# Tuning a nanobody against a Marinobacter ComF family protein

Our starting design was a nanobody that sat against a patch made mostly of loops on its target, a ComF family protein from Marinobacter. Every structure and binding outcome here was computed, and none was measured.

The target: MKHPPAFDSSFIPWRYQYPLDGMIGRYKYRGQRKFGRPLIADFADLVQKARLDGAIAMPEVLVPAPMDARRRRQRGFNQAQDIAETIASALDLPVANGLVRRVRRVRSQRELNREARLANLRGVFEVIPPVPERIAIVDDVVTTGATVRVLSSALREAGARDIQVWALARTPG

The starting nanobody, numbered sequentially along its chain: QVQLVESGGGLVQAGGSLRLSCAASGFIYRIAFVAWYRQAPGKEREWVAAIYNTSGKTKYADSVKGRFTISRDNAKNTVYLQMNSLKPEDTAVYYCYVNGSNEYWGQGTQVTVSA

A model of the two together, with the target as the first chain:
């Protein structure tokens, strides 16, 4: 039996492969934000163009995908939040900080199949009401989509009605 | 540093009304929503009402629908909670909350509803 889609639409313009994988990877792991700024600016321009072309609707808020606290301490920042705040500034949209928290550490998802990834993520997110009706989840890279699906389901249960996923890139396959 | 200041709490008899106010001491960048929460003795803090900045839409917890109204005066940088038909179970400390560039909480104002 198929489940209903957890989110309603996505805007993910790029593929996570050469040369983009090095650019995002450098930004992601080393805190070298200046290398990512042109890419994020290009992304914001693409989102605005898609809005003007009618390909996407504007959300009420941006929701950065949460990062677990240990990883945040290691990096000193949340990449998704950085991206969301840059997009928010460029598009005059608010960021809903603190709406979603990661409450449980998860195993690496790299070698898990889809069903195991979903099971690994269950109960990971706490959503603090109230939840705006139209939101866009922001992340840097979407892989299998398991994380954004689990997060989307939690937000929908809490009252969201139109959930978009915006990310710089997705992995092939 | 921006501070939220609640006012308008007090003692009121059941069936009565109170109007709470929440004023910000400064500018809060990119507000997503403003909300009221409350916490009764021995209970967890619970959401009561919210107003979304972009749409202006309001939402209410089931326990207060039809009795409470959240509103905003942008000229005064103030958010209100009109509480009508108050019940003893509405007794709590009421907190103003702003979700924007950061999370901001007020200090709380006591509302006590006597039978």
């Amino acid at each position: 039996m198929k489940h209903p889609p957890a989110f309603d639409s996505s805007f993910i313009p790029w593929r996570y492969q050469y040369p983009l994988d090095g650019m995002i990877g450098r930004y992601k792991y080393r805190g070298q934000r200046k290398f990512g700024r042109p890419l994020i600016a290009d992304f914001a321009d693409l989102v605005q163009k898609a809005r003007l072309d009618g390909a996407i609707a504007m959300p009420e808020v941006l929701v950065p995908a949460p990062m677990d606290a240990r990883r945040r301490r290691q990096r000193g920042f949340n990449q998704a939040q950085d991206i969301a705040e840059t997009i928010a500034s460029a598009l005059d949209l608010p960021v809903a900080n603190g709406l979603v928290r990661r409450v449980r550490r998860v195993r690496s998802q790299r070698e898990l199949n889809r069903e195991a990834r979903l099971a690994n993520l269950r109960g990971v997110f706490e959503v603090i009401p109230p939840v705006p009706e139209r939101i866009a989840i922001v992340d840097d890279v979407v892989t299998t989509g398991a994380t954004v699906r689990v997060l989307s389901s939690a937000l929908r249960e809490a009252g969201a009605r139109d959930i978009q996923v915006w990310a710089l890139a997705r992995t092939p396959g | 540093q921006v501070q939220l200041v609640e006012s308008g709490g007090g003692l009121v008899q059941a069936g009565g009304s109170l109007r709470l106010s929440c004023a910000a001491s400064g500018f809060i960048y990119r507000i997503a929503f403003v909300a009221w929460y409350r916490q009764a003795p021995g209970k967890e803090r619970e959401w009561v009402a919210a107003i979304y900045n972009t749409s202006g839409k309001t939402k209410y917890a089931d326990s207060v629908k039809g009795r409470f109204t959240i509103s905003r005066d942008n000229a005064k940088n103030t958010v209100y909670l009109q509480m009508n038909s108050l019940k003893p179970e509405d007794t709590a400390v009421y907190y103003c909350y702003v979700n924007g560039s950061n999370e901001y909480w007020g200090q709380g104002t006591q509302v006590t509803v006597s039978a």

Let's walk around the interface. In CDR1, Arg30 and Ala32 lay against the target's Pro94. The binder's Phe33, Trp47 and Ala50 gathered around target Pro130. CDR2 reached target Glu60, Val131 and Glu133, while CDR3 hydrogen-bonded to target Asn97. A script chose the substitutions, and each mutant was compared with the baseline, the best design up to that point.

## Arg30 to Tyr

Grafting Arg30 to Tyr onto the baseline loosened its predicted grip. The arginine had rested on the target's Ala88 and Pro94. The mutant could not be placed reliably, so we can only guess that a rigid ring fitted less well than a flexible chain.

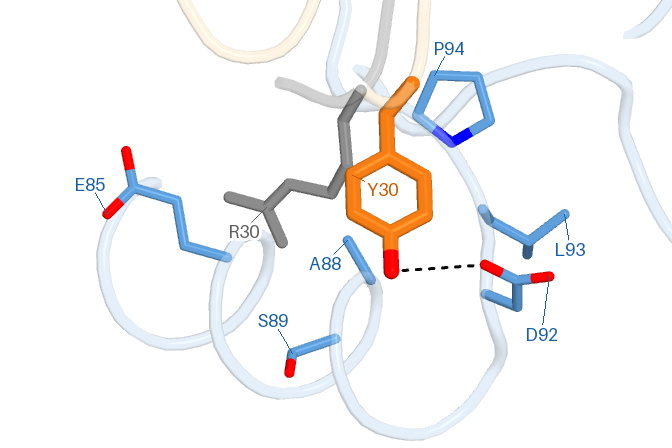
Arg30 to Tyr near target Ala88 and Pro94, with the old side chain gray, the new one orange and target residues blue. Each close-up shows one of several predicted models, with close polar atoms joined by dashes; the text goes by what most predictions agree on, which may be fewer bonds.

## Arg30 to Val

Our model estimated that Arg30 to Val diminished binding. Again the pose was uncertain. A short, branched valine may have lacked the reach to cover target Ala88 and Pro94.

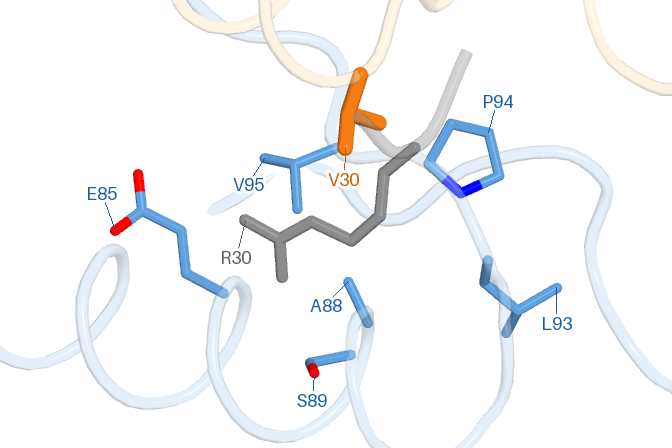
Arg30 to Val near target Ala88 and Pro94.

## Asn99 to Lys

With Asn99 to Lys, the nanobody likely ranked below the baseline as a binder. The asparagine had touched target Ala96 and hydrogen-bonded to the backbone of target Asn97. Lysine may have been too long to keep that bond, but there was no dependable pose to check.

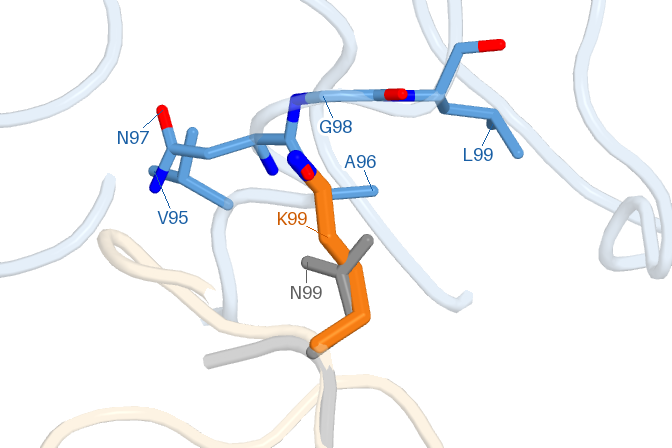
Asn99 to Lys, laid onto the baseline's pose, near target Ala96 and Asn97.

## Thr54 to Val

Putting Thr54 to Val into CDR2 improved the predicted grip. Threonine had only grazed the target's Glu60 and Pro94. Valine settled against Pro94, and the binder's Tyr52 gained contact with target Pro130. Trading a hydroxyl for a methyl plausibly suited the nonpolar proline ring. This mutant became the baseline.

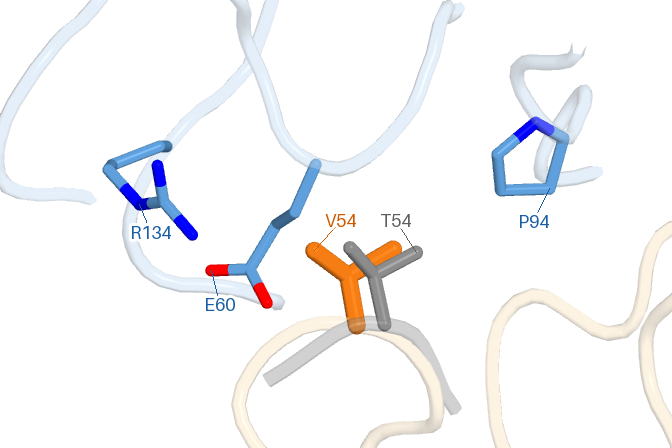
Thr54 to Val near target Glu60 and Pro94.

## Ser55 to Asp

We estimated that Ser55 to Asp weakened binding. Serine had hydrogen-bonded to target Glu60, whereas aspartate set one negative charge beside another. The binder's Lys57 also lay near target Arg134, another like-charged pair. Repulsion probably outweighed a backbone bond gained between binder Gly100 and target Asn97.

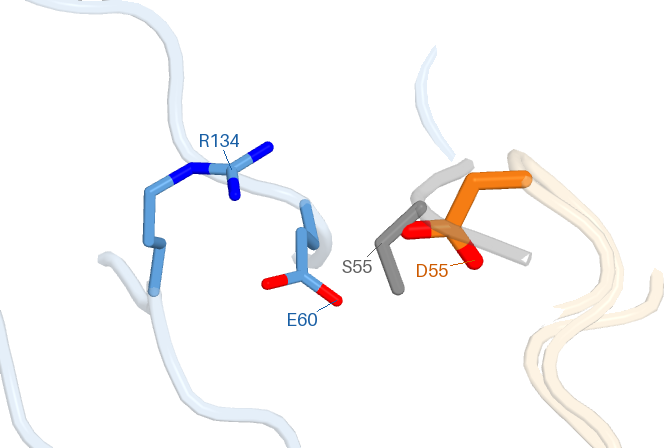
Ser55 to Asp near target Glu60 and Arg134.

## Val34 to Thr and Glu103 to Arg

With Val34 to Thr and Glu103 to Arg, the mutant likely ranked above the baseline. Neither residue at position 34 made lasting contact, while position 103 shifted from target Asn97 to Gly98. The binder's Ser101 gained a hydrogen bond to target Glu85, and its Arg30 left target Ala88. We could not credit either substitution alone, and both were carried forward.

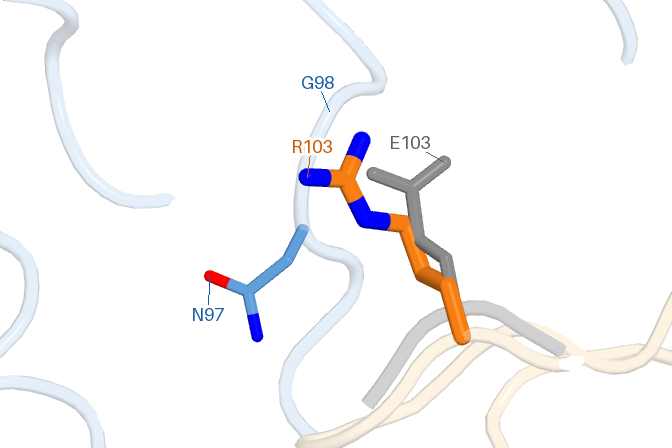
Glu103 to Arg near target Asn97 and Gly98.

## Ile31 to Phe

Grafting on Ile31 to Phe left the predicted grip essentially unchanged. Both side chains merely brushed target Pro94, so the ring apparently added little. Next door, Arg30 traded its Pro94 contact for a hydrogen bond to the backbone of target Leu93. We kept isoleucine.

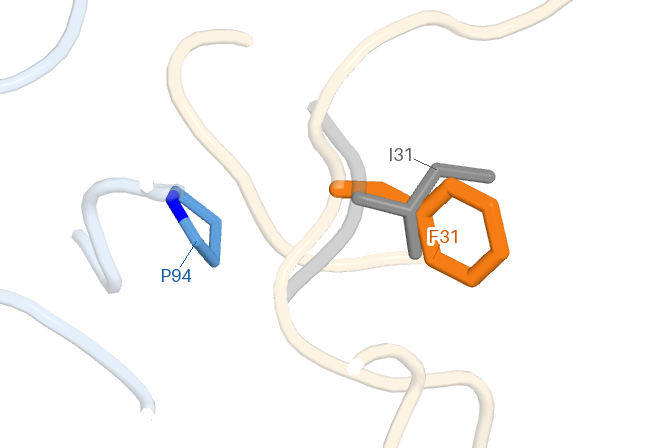
Ile31 to Phe near target Pro94.

## Lys59 to Met and Arg103 to His

Our model estimated that Lys59 to Met with Arg103 to His sharply diminished binding. Lysine had donated a hydrogen bond to the backbone of target Val131, which methionine's side chain cannot do, and arginine had lain against target Gly98. With two changes and no trustworthy pose, the cause stayed open.

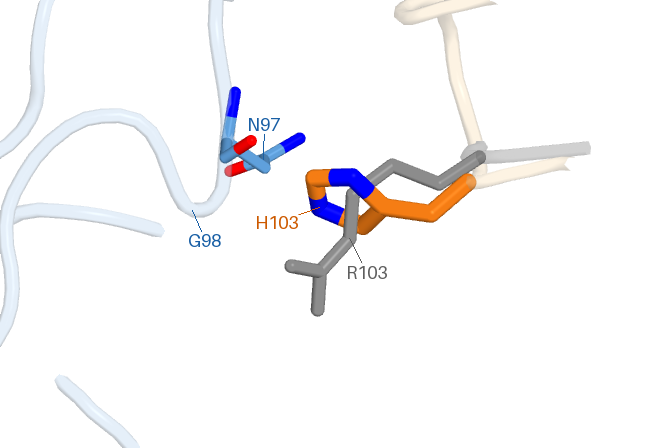
Arg103 to His near target Asn97 and Gly98.

## Arg30 to Gln

With Arg30 to Gln, the nanobody likely fell far below the baseline. Arginine had been lying across target Ser89, Leu93 and Pro94, which glutamine hardly reached. The bond from binder Ser101 to target Glu85 also went. A polar amide was perhaps a poor substitute for arginine's hydrocarbon stem.

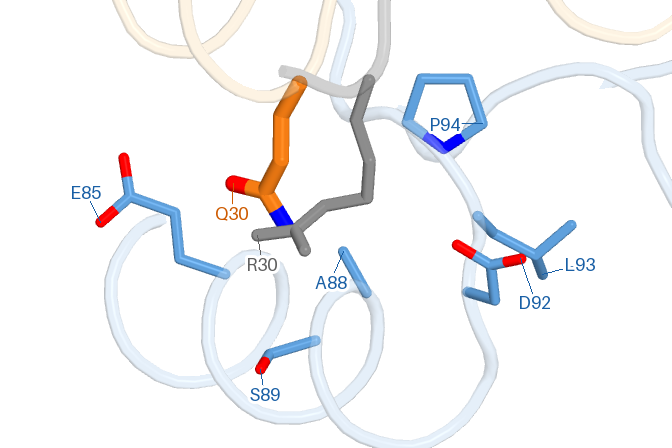
Arg30 to Gln near target Ser89, Leu93 and Pro94.

## Tyr52 to Phe

Introducing Tyr52 to Phe tightened the predicted grip. Tyrosine had touched target Val131 and Pro132 and hydrogen-bonded to the Val131 backbone. Phenylalanine gave up that bond but lay along Pro130, Val131 and Pro132, and the binder's Lys59 gained a bond to the backbone of target Gly159. This nonpolar stretch seemed to prefer a plain ring, and the mutant became the baseline.

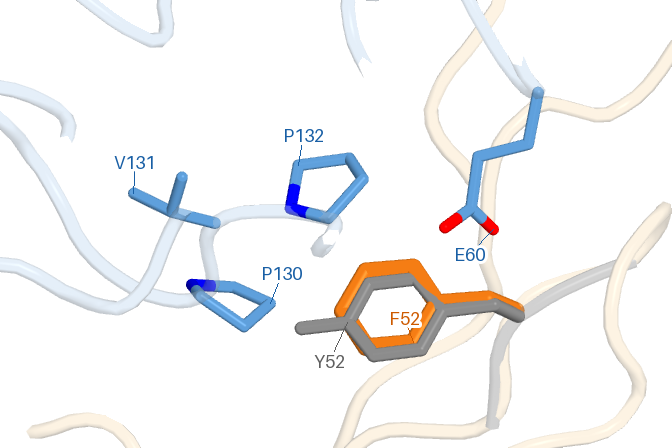
Tyr52 to Phe near target Pro130, Val131 and Pro132.

## Gly100 to Ser

We estimated that Gly100 to Ser made no real difference to binding. The hydrogen bond to target Asn97 came from the binder's backbone, and serine preserved it. The binder's Asn99 picked up contact with target Ala96, but glycine stayed.

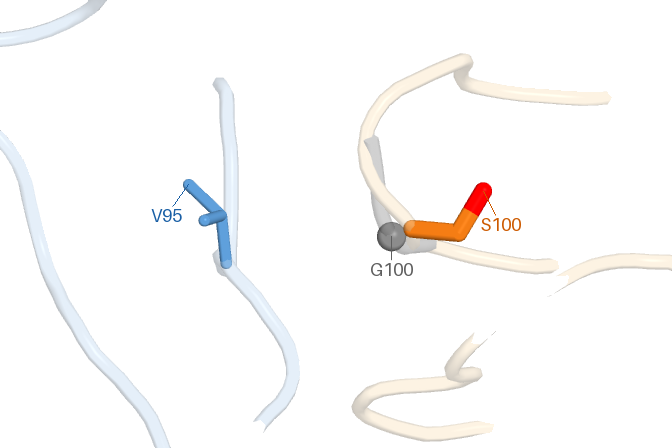
Gly100 to Ser near target Val95.

## Phe33 to Glu

With Phe33 to Glu, the mutant likely ranked below the baseline. The ring had covered target Leu99 and Pro130, which glutamate scarcely touched. The binder's Lys59 shifted onto Pro130 and lost its bond to target Gly159, and Gly100 and Arg103 let go of target Asn97. A charge presumably suited this greasy patch poorly.

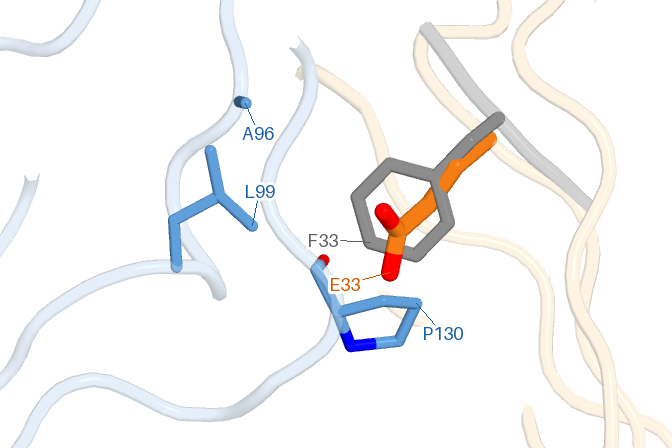
Phe33 to Glu near target Leu99 and Pro130.

## Val54 to Trp

Grafting on Val54 to Trp greatly loosened the predicted grip. Valine had touched both Glu60 and Pro94 of the target, but tryptophan kept only Glu60. It was probably too bulky to sit against the proline.

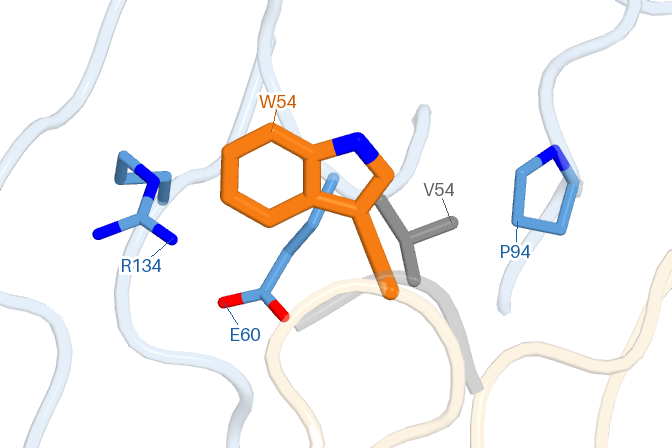
Val54 to Trp near target Glu60 and Pro94.

## Gly100 to Ser and Arg103 to Gly

Our model estimated that Gly100 to Ser with Arg103 to Gly left binding about the same. Serine kept a backbone bond to target Asn97, while position 103 nearly lost touch with it. The binder's Asn99 gained contact with target Ala96 and Asn97 as its Ala32 left Ala96. Since serine alone had been neutral, the arginine side chain looked dispensable here. The baseline stood.

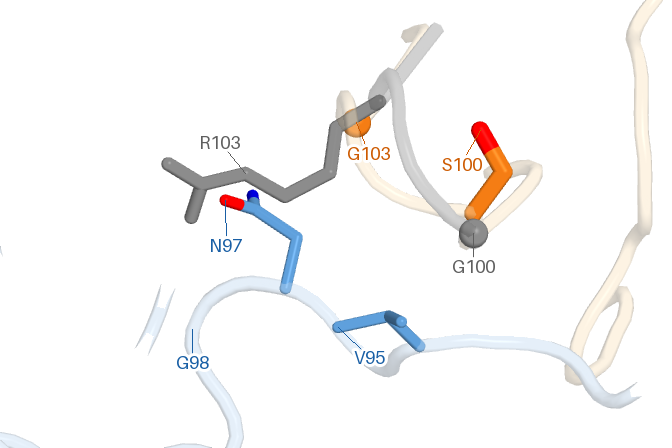
Gly100 to Ser and Arg103 to Gly near target Val95, Asn97 and Gly98.

## Tyr29 to Asn

With Tyr29 to Asn, the nanobody likely ranked alongside the baseline. Neither side chain engaged the target consistently, so there was presumably little to gain or lose. We kept tyrosine.

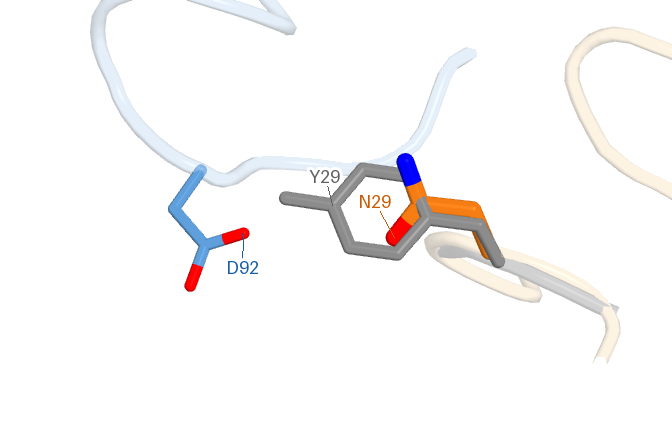
Tyr29 to Asn near target Asp92.

## Gly100 to Tyr

Introducing Gly100 to Tyr loosened the predicted grip. The backbone bond to target Asn97 vanished, and the ring found no stable partner. The binder's Ser101 lost target Glu85, and its Arg103 lost Asn97. Where serine had fitted, a large ring seemed to dislodge CDR3.

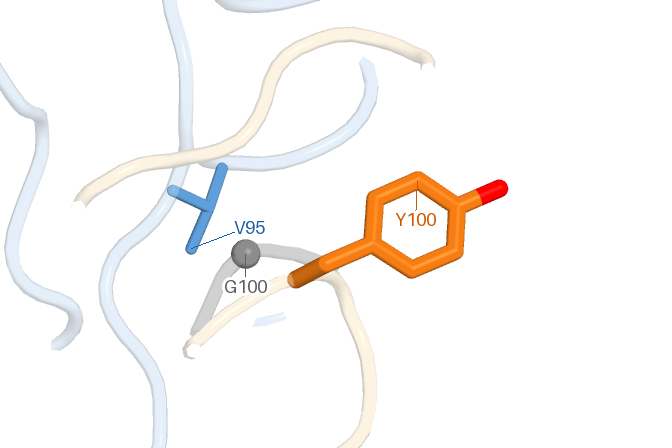
Gly100 to Tyr near target Val95.

## Val54 to Thr and Arg103 to Glu

We estimated that restoring two starting residues, Val54 to Thr and Arg103 to Glu, diminished binding. Threonine kept target Glu60 but lost Pro94, while glutamate touched target Asn97 as arginine had. The bonds from binder Lys59 to target Gly159 and from binder Ser101 to target Glu85 disappeared. This agreed with valine's earlier advantage, though glutamate may have contributed.

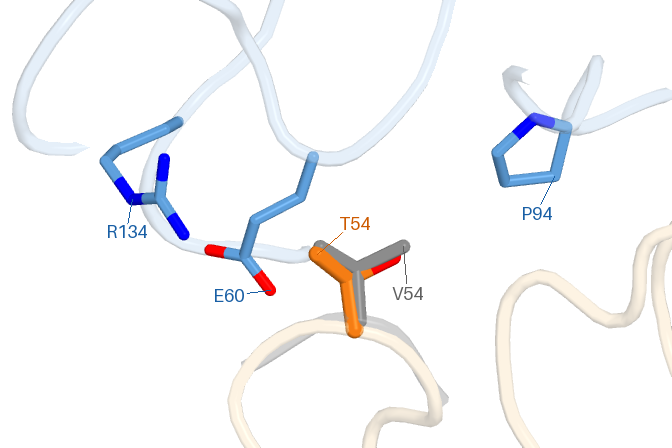
Val54 to Thr near target Glu60 and Pro94.

## Arg30 to Leu

With Arg30 to Leu, the mutant likely ranked level with the baseline. Leucine gave up contact with target Ser89 and a hydrogen bond to the Leu93 backbone, but still covered Asp92, Leu93 and Pro94. The binder's Asn99 also gained target Ala96. Set beside tyrosine, valine and glutamine, this suggested that a flexible hydrocarbon chain of sufficient reach mattered more than charge. Arginine stayed.

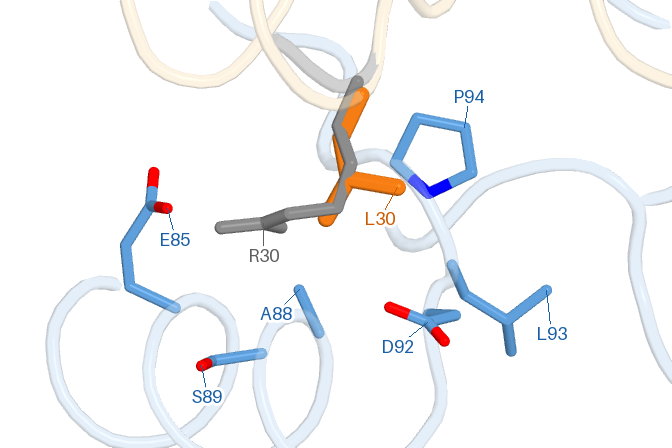
Arg30 to Leu near target Asp92, Leu93 and Pro94.

## The resulting design

The best design carried Val34 to Thr, Tyr52 to Phe, Thr54 to Val and Glu103 to Arg. It was predicted to bind far better than the start, with a confidently modelled interface.

Its sequence: QVQLVESGGGLVQAGGSLRLSCAASGFIYRIAFTAWYRQAPGKEREWVAAIFNVSGKTKYADSVKGRFTISRDNAKNTVYLQMNSLKPEDTAVYYCYVNGSNRYWGQGTQVTVSA

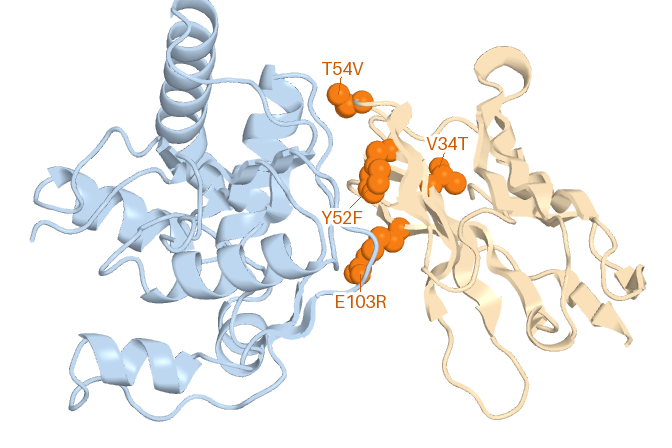
The final complex, with the target pale blue, the binder pale orange and side chains that differ from the start as orange spheres.

## What this target wants

The predictions favored nonpolar cover for two proline-centered patches. Around target Pro130, that meant phenylalanines at binder positions 33 and 52, supported by Trp47 and Ala50. Around target Pro94, it meant a compact valine at 54 and arginine or leucine at 30.

Polar contacts framed those patches. The binder's Tyr37, Lys59 and Asn99 bonded to the target's backbone, while its Ser55, Lys57 and Ser101 met target Glu60, Glu133 and Glu85, respectively. Position 100 did best with glycine or serine, keeping its backbone bond to target Asn97. Positions 29, 31 and 103 allowed some freedom.

The predictions argued against acidic side chains at 33 or 55, bulky rings at 54 or 100, lysine at 99, and tyrosine, valine or glutamine at 30.